The target is a phage tail protein from Lachnospiraceae, possibly a single domain of it.

Target sequence: MAKVYKTKSGDTWDIVAKEVYGDELYTSFLMGNNQKYLDYFIFPEGLLLEIQDKPDNDDDFLPDWRR

Starting nanobody, numbered sequentially rather than by an antibody scheme: QVQLQESGGGLVQAGGSLRLSCAASGQTSGLIIMGWFRQAPGKEREFVALILMREGSTYYADSVQGRFTISRDNAETTVYLQMNSLKPEDTAVYYCAALVRDPRDRNRYSEYWGQGTQVTVSS

Computed backbone of the complex, before any changes:
């Protein structure tokens, strides 16, 4: 079940990934699930990011060099 | 602090190709994202392409998907935008942008922009 994260002014993609997933390595996963907001590097207040659960198998999400 | 220098813009006929470059200099160890935006006269600036500098993941606006390719050099301080099958609606000033984390304060981020390079596509 997907959650929603409401951005705070000054958030970045990697800040949010660390906040919601505990690890900045999920930055690309977060971006891939929220591609309508890719025009932001530093977020304003109030955008609603979709927070998908981590994949059951980390290999599906990890970069190739991590396998 | 980081400086961004674009190059490669110019005049090209429809269907042609151009390659833009953006070189980052200065405190580049904190580069997180680099990308390209564009602004046509009378329109809002729009996202074109970006690349995550660490893992190399790329993303594109729908309007350029399949025609434009973003890439980076081995030193990961220069990004390129290869623009193929250009259309008159691609005419705009193209801006390079970068998100940088301060190497001394990991909670501090800055956004940097180049001066822009004109791309004009004639019919």
């Amino acid at each position: 079940m997907a959650k929603v994260y409401k951005t705070k002014s000054g958030d970045t993609w990697d800040i949010v990934a660390k906040e919601v997933y505990g690890d900045e390595l999920y930055t690309s996963f977060l971006m891939g699930n929220n591609q309508k907001y890719l025009d932001y590097f530093i977020f304003p207040e109030g955008l609603l990011l979709e927070i998908q659960d981590k994949p059951d198998n980390d290999d599906d999400f990890l970069p190739d060099w991590r396998r | 602090q980081v400086q961004l220098q674009e190059s490669g813009g110019g005049l090209v006929q429809a269907g042609g190709s151009l390659r833009l470059s953006c070189a980052a200099s200065g405190q580049t160890s904190g580069l997180i994202i680099m990308g390209w935006f564009r602004q046509a006269p009378g329109k809002e600036r729009e996202f074109v392409a970006l690349i995550l500098m660490r893992e190399g993941s790329t993303y594109y606006a729908d309007s350029v998907q399949g025609r434009f390719t973003i890439s980076r050099d081995n030193a990961e301080t220069t990004v390129y935008l290869q623009m193929n099958s250009l259309k008159p609606e691609d005419t705009a000033v193209y801006y390079c942008a970068a998100l940088v984390r301060d190497p001394r304060d990991r909670n501090r981020y800055s956004e940097y922009w180049g001066q822009g390079t004109q791309v004009t596509v004639s019919s």

All structures and outcomes below are computed, with each effect drawn from a comparison of predicted interfaces rather than from measurement.

## I32M in CDR1

The first candidate, I32M, is a predicted regression from the starting design, which remains the current lead. Isoleucine only grazes target D14, and methionine does the same, so the contacts do not explain the decline.

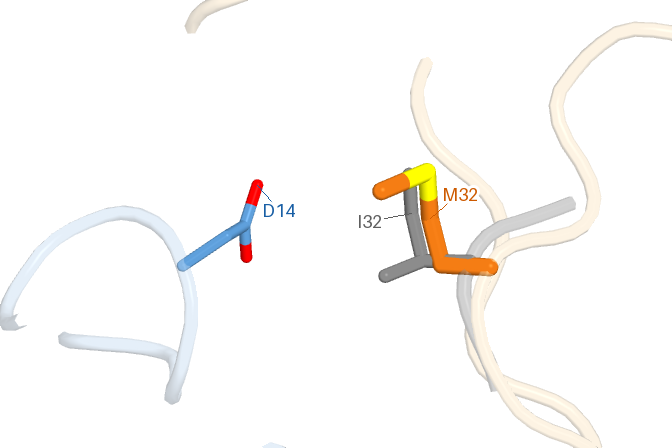
I32M beside target D14, with the old side chain gray, the new one orange and target residues blue. Only one of the repeated predictions is pictured each time, with dashes for its possible hydrogen bonds; only those that persist from model to model count as bonds in the text.

## E55L in CDR2

Predicted binding by the E55L variant trails that of the current lead. Glutamate lies just within reach of target S28 and P63, whereas leucine rests against P63 alone. That nonpolar contact may be poor compensation for losing a polar group near the serine.

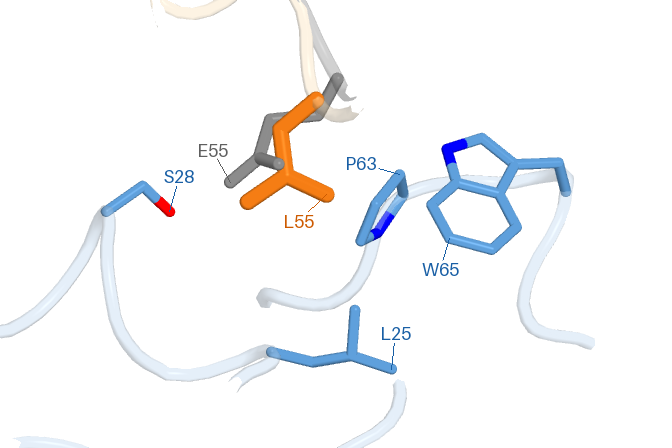
E55L with target L25, S28, P63 and W65.

## A97L in CDR3

With A97L, the target is expected to be held far more weakly. Alanine sits against target F41, and the leucine variant cannot be placed reliably on the target. The space beside that ring is probably too tight for a larger side chain.

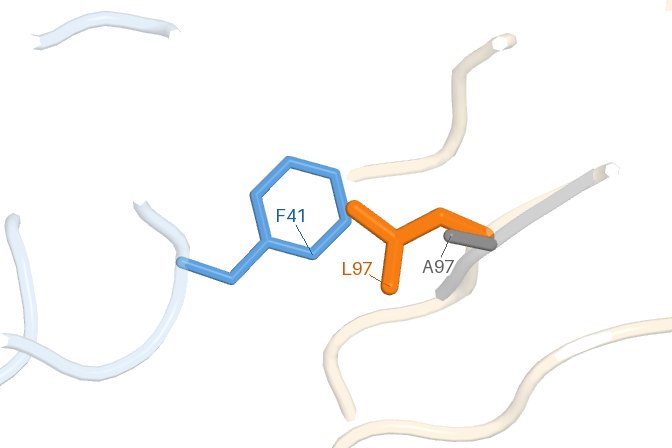
A97L, laid onto the earlier design's pose, with target F41.

## S57W in CDR2

When S57W enters the binder, predicted affinity holds about level. Serine scarcely reaches target S28, while tryptophan lies against it. A small polar partner presumably offers the large ring little useful surface, and the replacement is not kept.

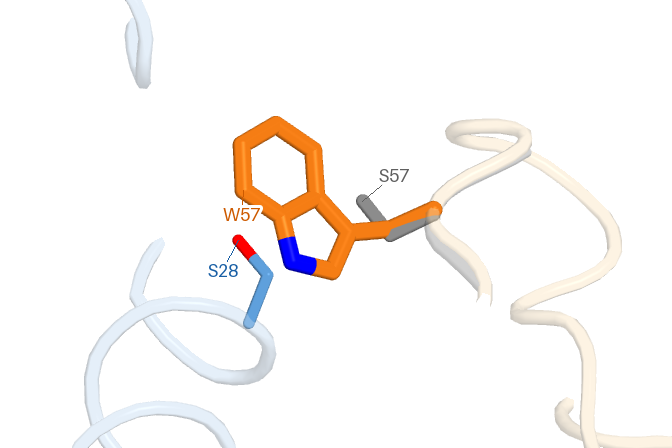
S57W with target S28.

## I33F in CDR1

I33F is predicted to be a large step back from the current lead. Isoleucine contacts target M31 and F41, but with phenylalanine no dependable binding arrangement emerges. Since both are hydrophobic, the likely difficulty is fitting a broad, rigid ring here.

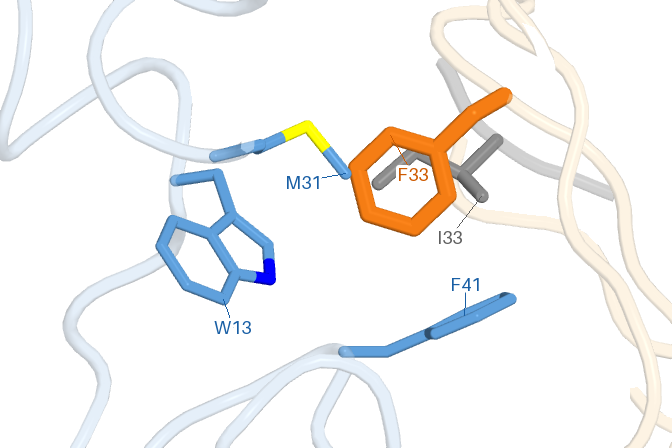
I33F with target W13, M31 and F41.

## Y59N in CDR2

The Y59N variant falls behind the current lead in predicted binding. Tyrosine hydrogen-bonds to the backbone of target S28 and covers M31, G32 and L38. With asparagine the modelled placement is uncertain, perhaps because a short amide cannot cover that largely nonpolar patch.

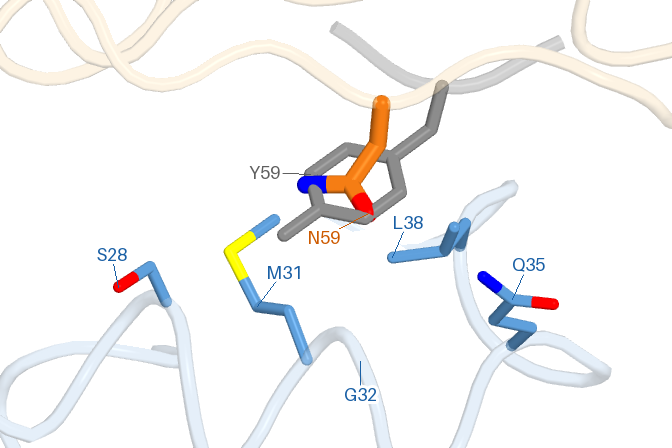
Y59N with target S28, M31, G32, Q35 and L38.

## Y59F in CDR2

Adopting Y59F is expected to tighten the hold on the target, and this candidate becomes the current lead. Phenylalanine gives up the hydrogen bond to target S28 but rests against that residue and retains M31, G32 and L38. Together with Y59N, this suggests that the ring is what matters. The hydroxyl's bond may not repay the cost of removing it from water.

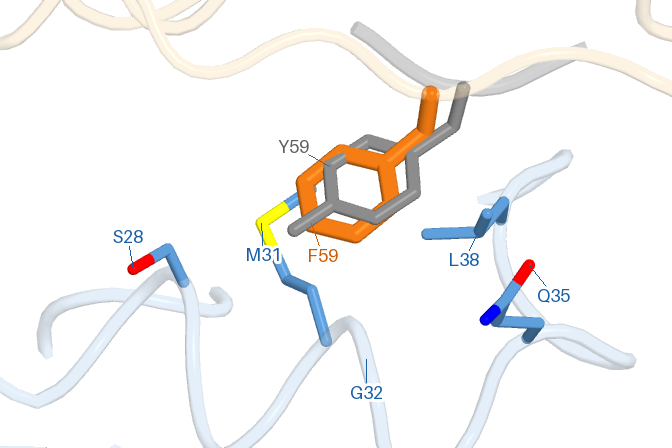
Y59F with target S28, M31, G32, Q35 and L38.

## E55D in CDR2

Introducing E55D raises predicted affinity, and the replacement is carried forward alongside Y59F. In the current lead, glutamate merely brushes target L25 and S28. Aspartate forms a hydrogen bond to S28, and neighboring binder R54 gains contact with target E24. The shorter side chain seems to present the same charge at a better distance, making a bond that leucine could not.

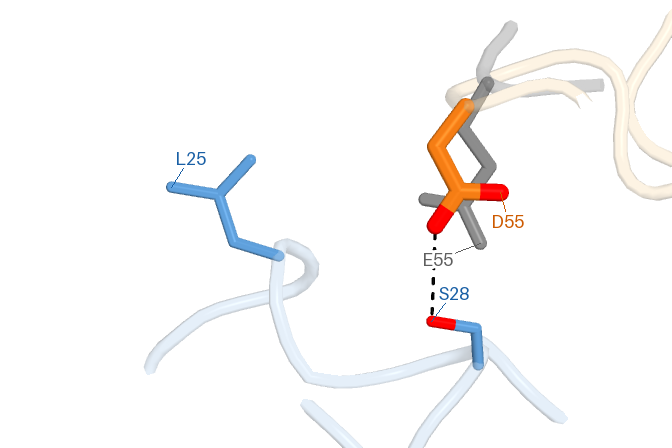
E55D with target L25 and S28.

## L99S in CDR3

The L99S candidate is a computed regression from the current lead. Leucine spans target T12, F41 and I42, of which serine keeps only F41. Binder I33 gains target W13 and binder Y109 gains I42, while binder E111 loses F41. These adjustments apparently cannot make up for leucine's reach.

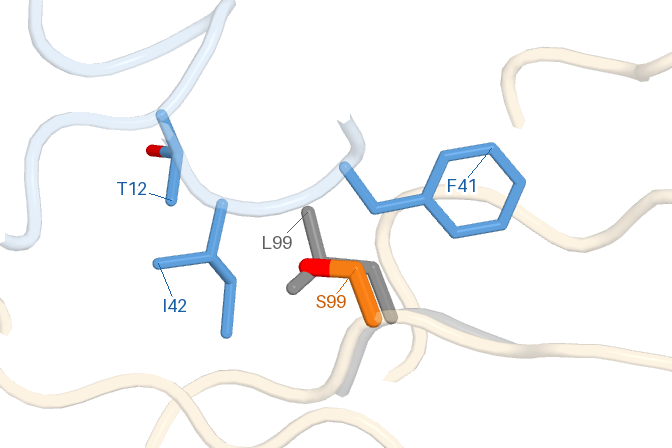
L99S with target T12, F41 and I42.

## L99I in CDR3

Modelled binding by the L99I variant falls far short of the current lead's. Isoleucine keeps target F41 and I42 but loses T12. Binder F37, L52 and Y109 lose packing against target D39, M31 and D14, respectively, although binder I32 gains D14 and binder L50 gains F41. Branching nearer the backbone may shift the whole fit. As isoleucine fares worse than serine, hydrophobicity alone appears insufficient here.

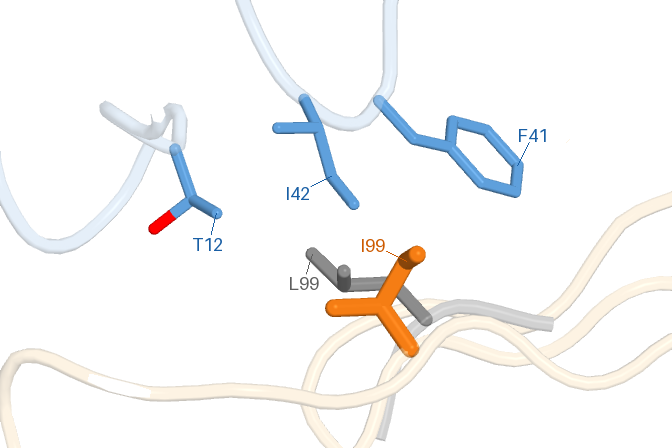
L99I with target T12, F41 and I42.

## L50F in CDR2

Should L50F be adopted, the predicted hold on the target weakens greatly. Leucine contacts target M31 and L38, whereas phenylalanine contacts L38 and F41, and binder L52 also loses M31. There are gains: binder I33 meets M31, the backbone of binder F47 takes part in a hydrogen bond with target D39, and binder R106 forms a salt bridge with target E24. The ring may nonetheless disturb the close fit of CDR2 around M31.

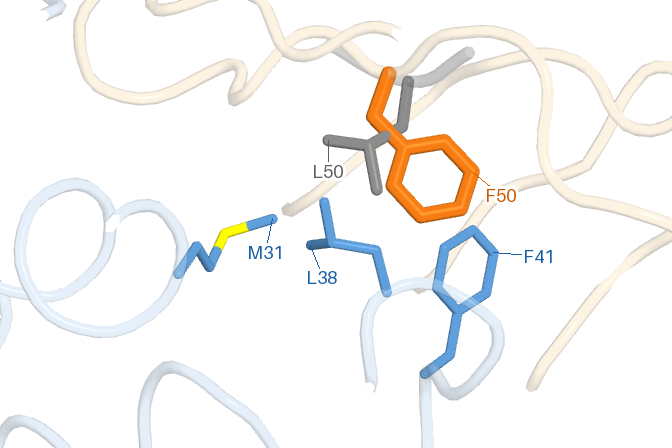
L50F with target M31, L38 and F41.

## R54G in CDR2

With R54G in the binder, computed affinity stays about the same, and the current lead stands. Arginine lies against target E24, while glycine makes no persistent contact. This interaction therefore seems dispensable, which suggests that the benefit of E55D owes little to it.

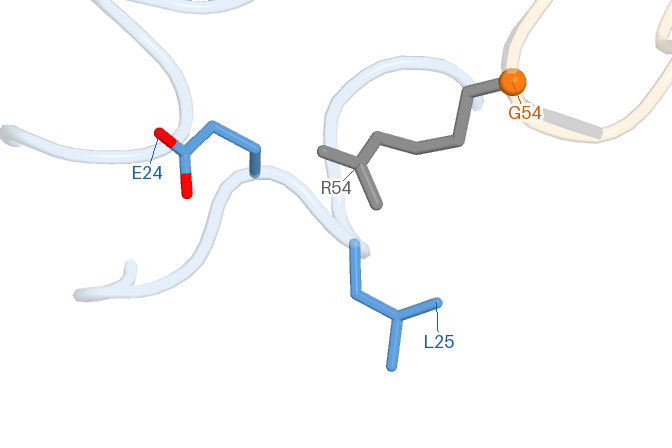
R54G with target E24 and L25.

## E111Q in CDR3

E111Q is a predicted improvement and joins Y59F and E55D in the current lead. Glutamate contacts target F41 and I42, and glutamine only F41, so the contacts alone do not account for the gain. One possibility is that a neutral amide is easier to accommodate than a carboxylate beside a hydrophobic ring on an acidic target.

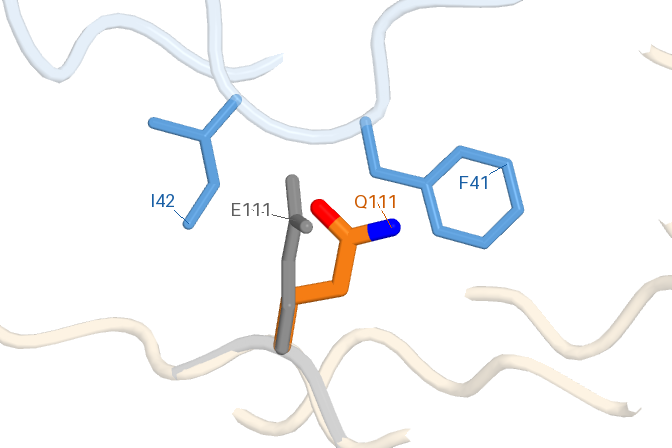
E111Q with target F41 and I42.

## G35K in CDR1

The G35K variant lags far behind the current lead in predicted binding. Glycine is only marginally in contact with target F41. Lysine lies against it and hydrogen-bonds to the backbone of target L38, D39 and Y40. Binder F59 gains target Q35, but binder F37 loses F41. The new bonds probably cannot offset burying a charge and crowding the space around F41.

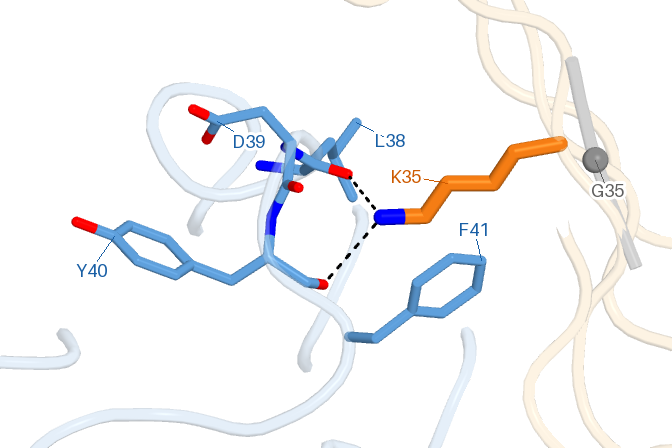
G35K with target L38, D39, Y40 and F41.

## S57T in CDR2

Under S57T, the target is expected to be held about equally tightly, and serine is retained. Threonine makes fuller contact with target S28, while binder F59 exchanges S28 for target Q35 and binder R54 loses a salt bridge to target E24. As with tryptophan, closer contact from this position seems to bring no net benefit.

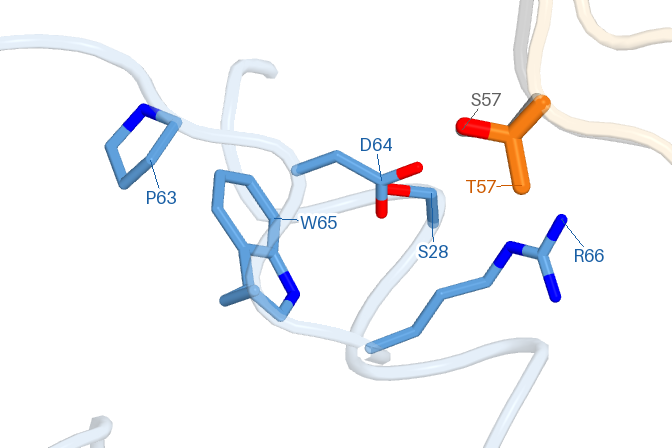
S57T with target S28, P63, D64, W65 and R66.

## I33R in CDR1

When I33R is introduced, predicted affinity falls. Arginine preserves isoleucine's contact with target F41 and adds a salt bridge to target D14. However, binder Y109 loses both its hydrogen bond and its packing with D14, and binder D55 loses its bond to target S28. The flexible arginine appears to fit more readily than phenylalanine, but at the expense of established interactions.

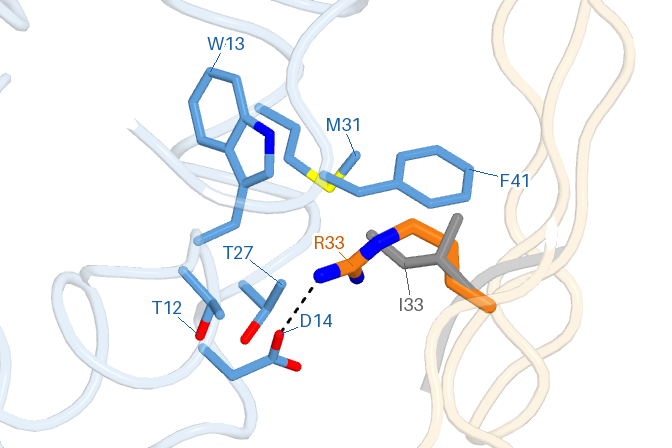
I33R with target T12, W13, D14, T27, M31 and F41.

## What the predictions favor

The best design overall carries E55D, Y59F and E111Q. It is predicted to bind far better than the starting nanobody, and its interface is modelled with confidence.

Final sequence: QVQLQESGGGLVQAGGSLRLSCAASGQTSGLIIMGWFRQAPGKEREFVALILMRDGSTFYADSVQGRFTISRDNAETTVYLQMNSLKPEDTAVYYCAALVRDPRDRNRYSQYWGQGTQVTVSS

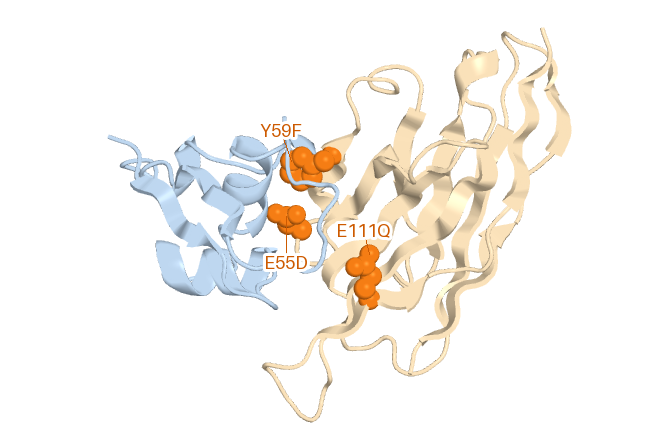
The final complex, with the target pale blue, the binder pale orange and side chains that differ from the start as orange spheres.

The predictions favor a close, mostly nonpolar fit around target F41, made by binder I33, F37, A97, L99 and Q111. Position 97 is best left small, 35 as glycine and 33 as isoleucine. Position 99 favors leucine, which also reaches target T12 and I42, and 111 favors a neutral amide over an acid.

A second patch, around target M31 and L38, is covered by binder F47, L50, L52 and F59. Here the models prefer leucine at 50 and an aromatic ring without a hydroxyl at 59. Polar contacts complete the interface: a short acid at binder 55 bonds to target S28, binder Y109 bonds to target D14, and binder R101, whose contribution is untested, pairs with target E24. Binder positions 54 and 57 tolerate the replacements tried.

The predictions argue against extra bulk near target F41, against changing the shape of binder L50 or L99, and against new hydrogen bonds or salt bridges that displace existing contacts.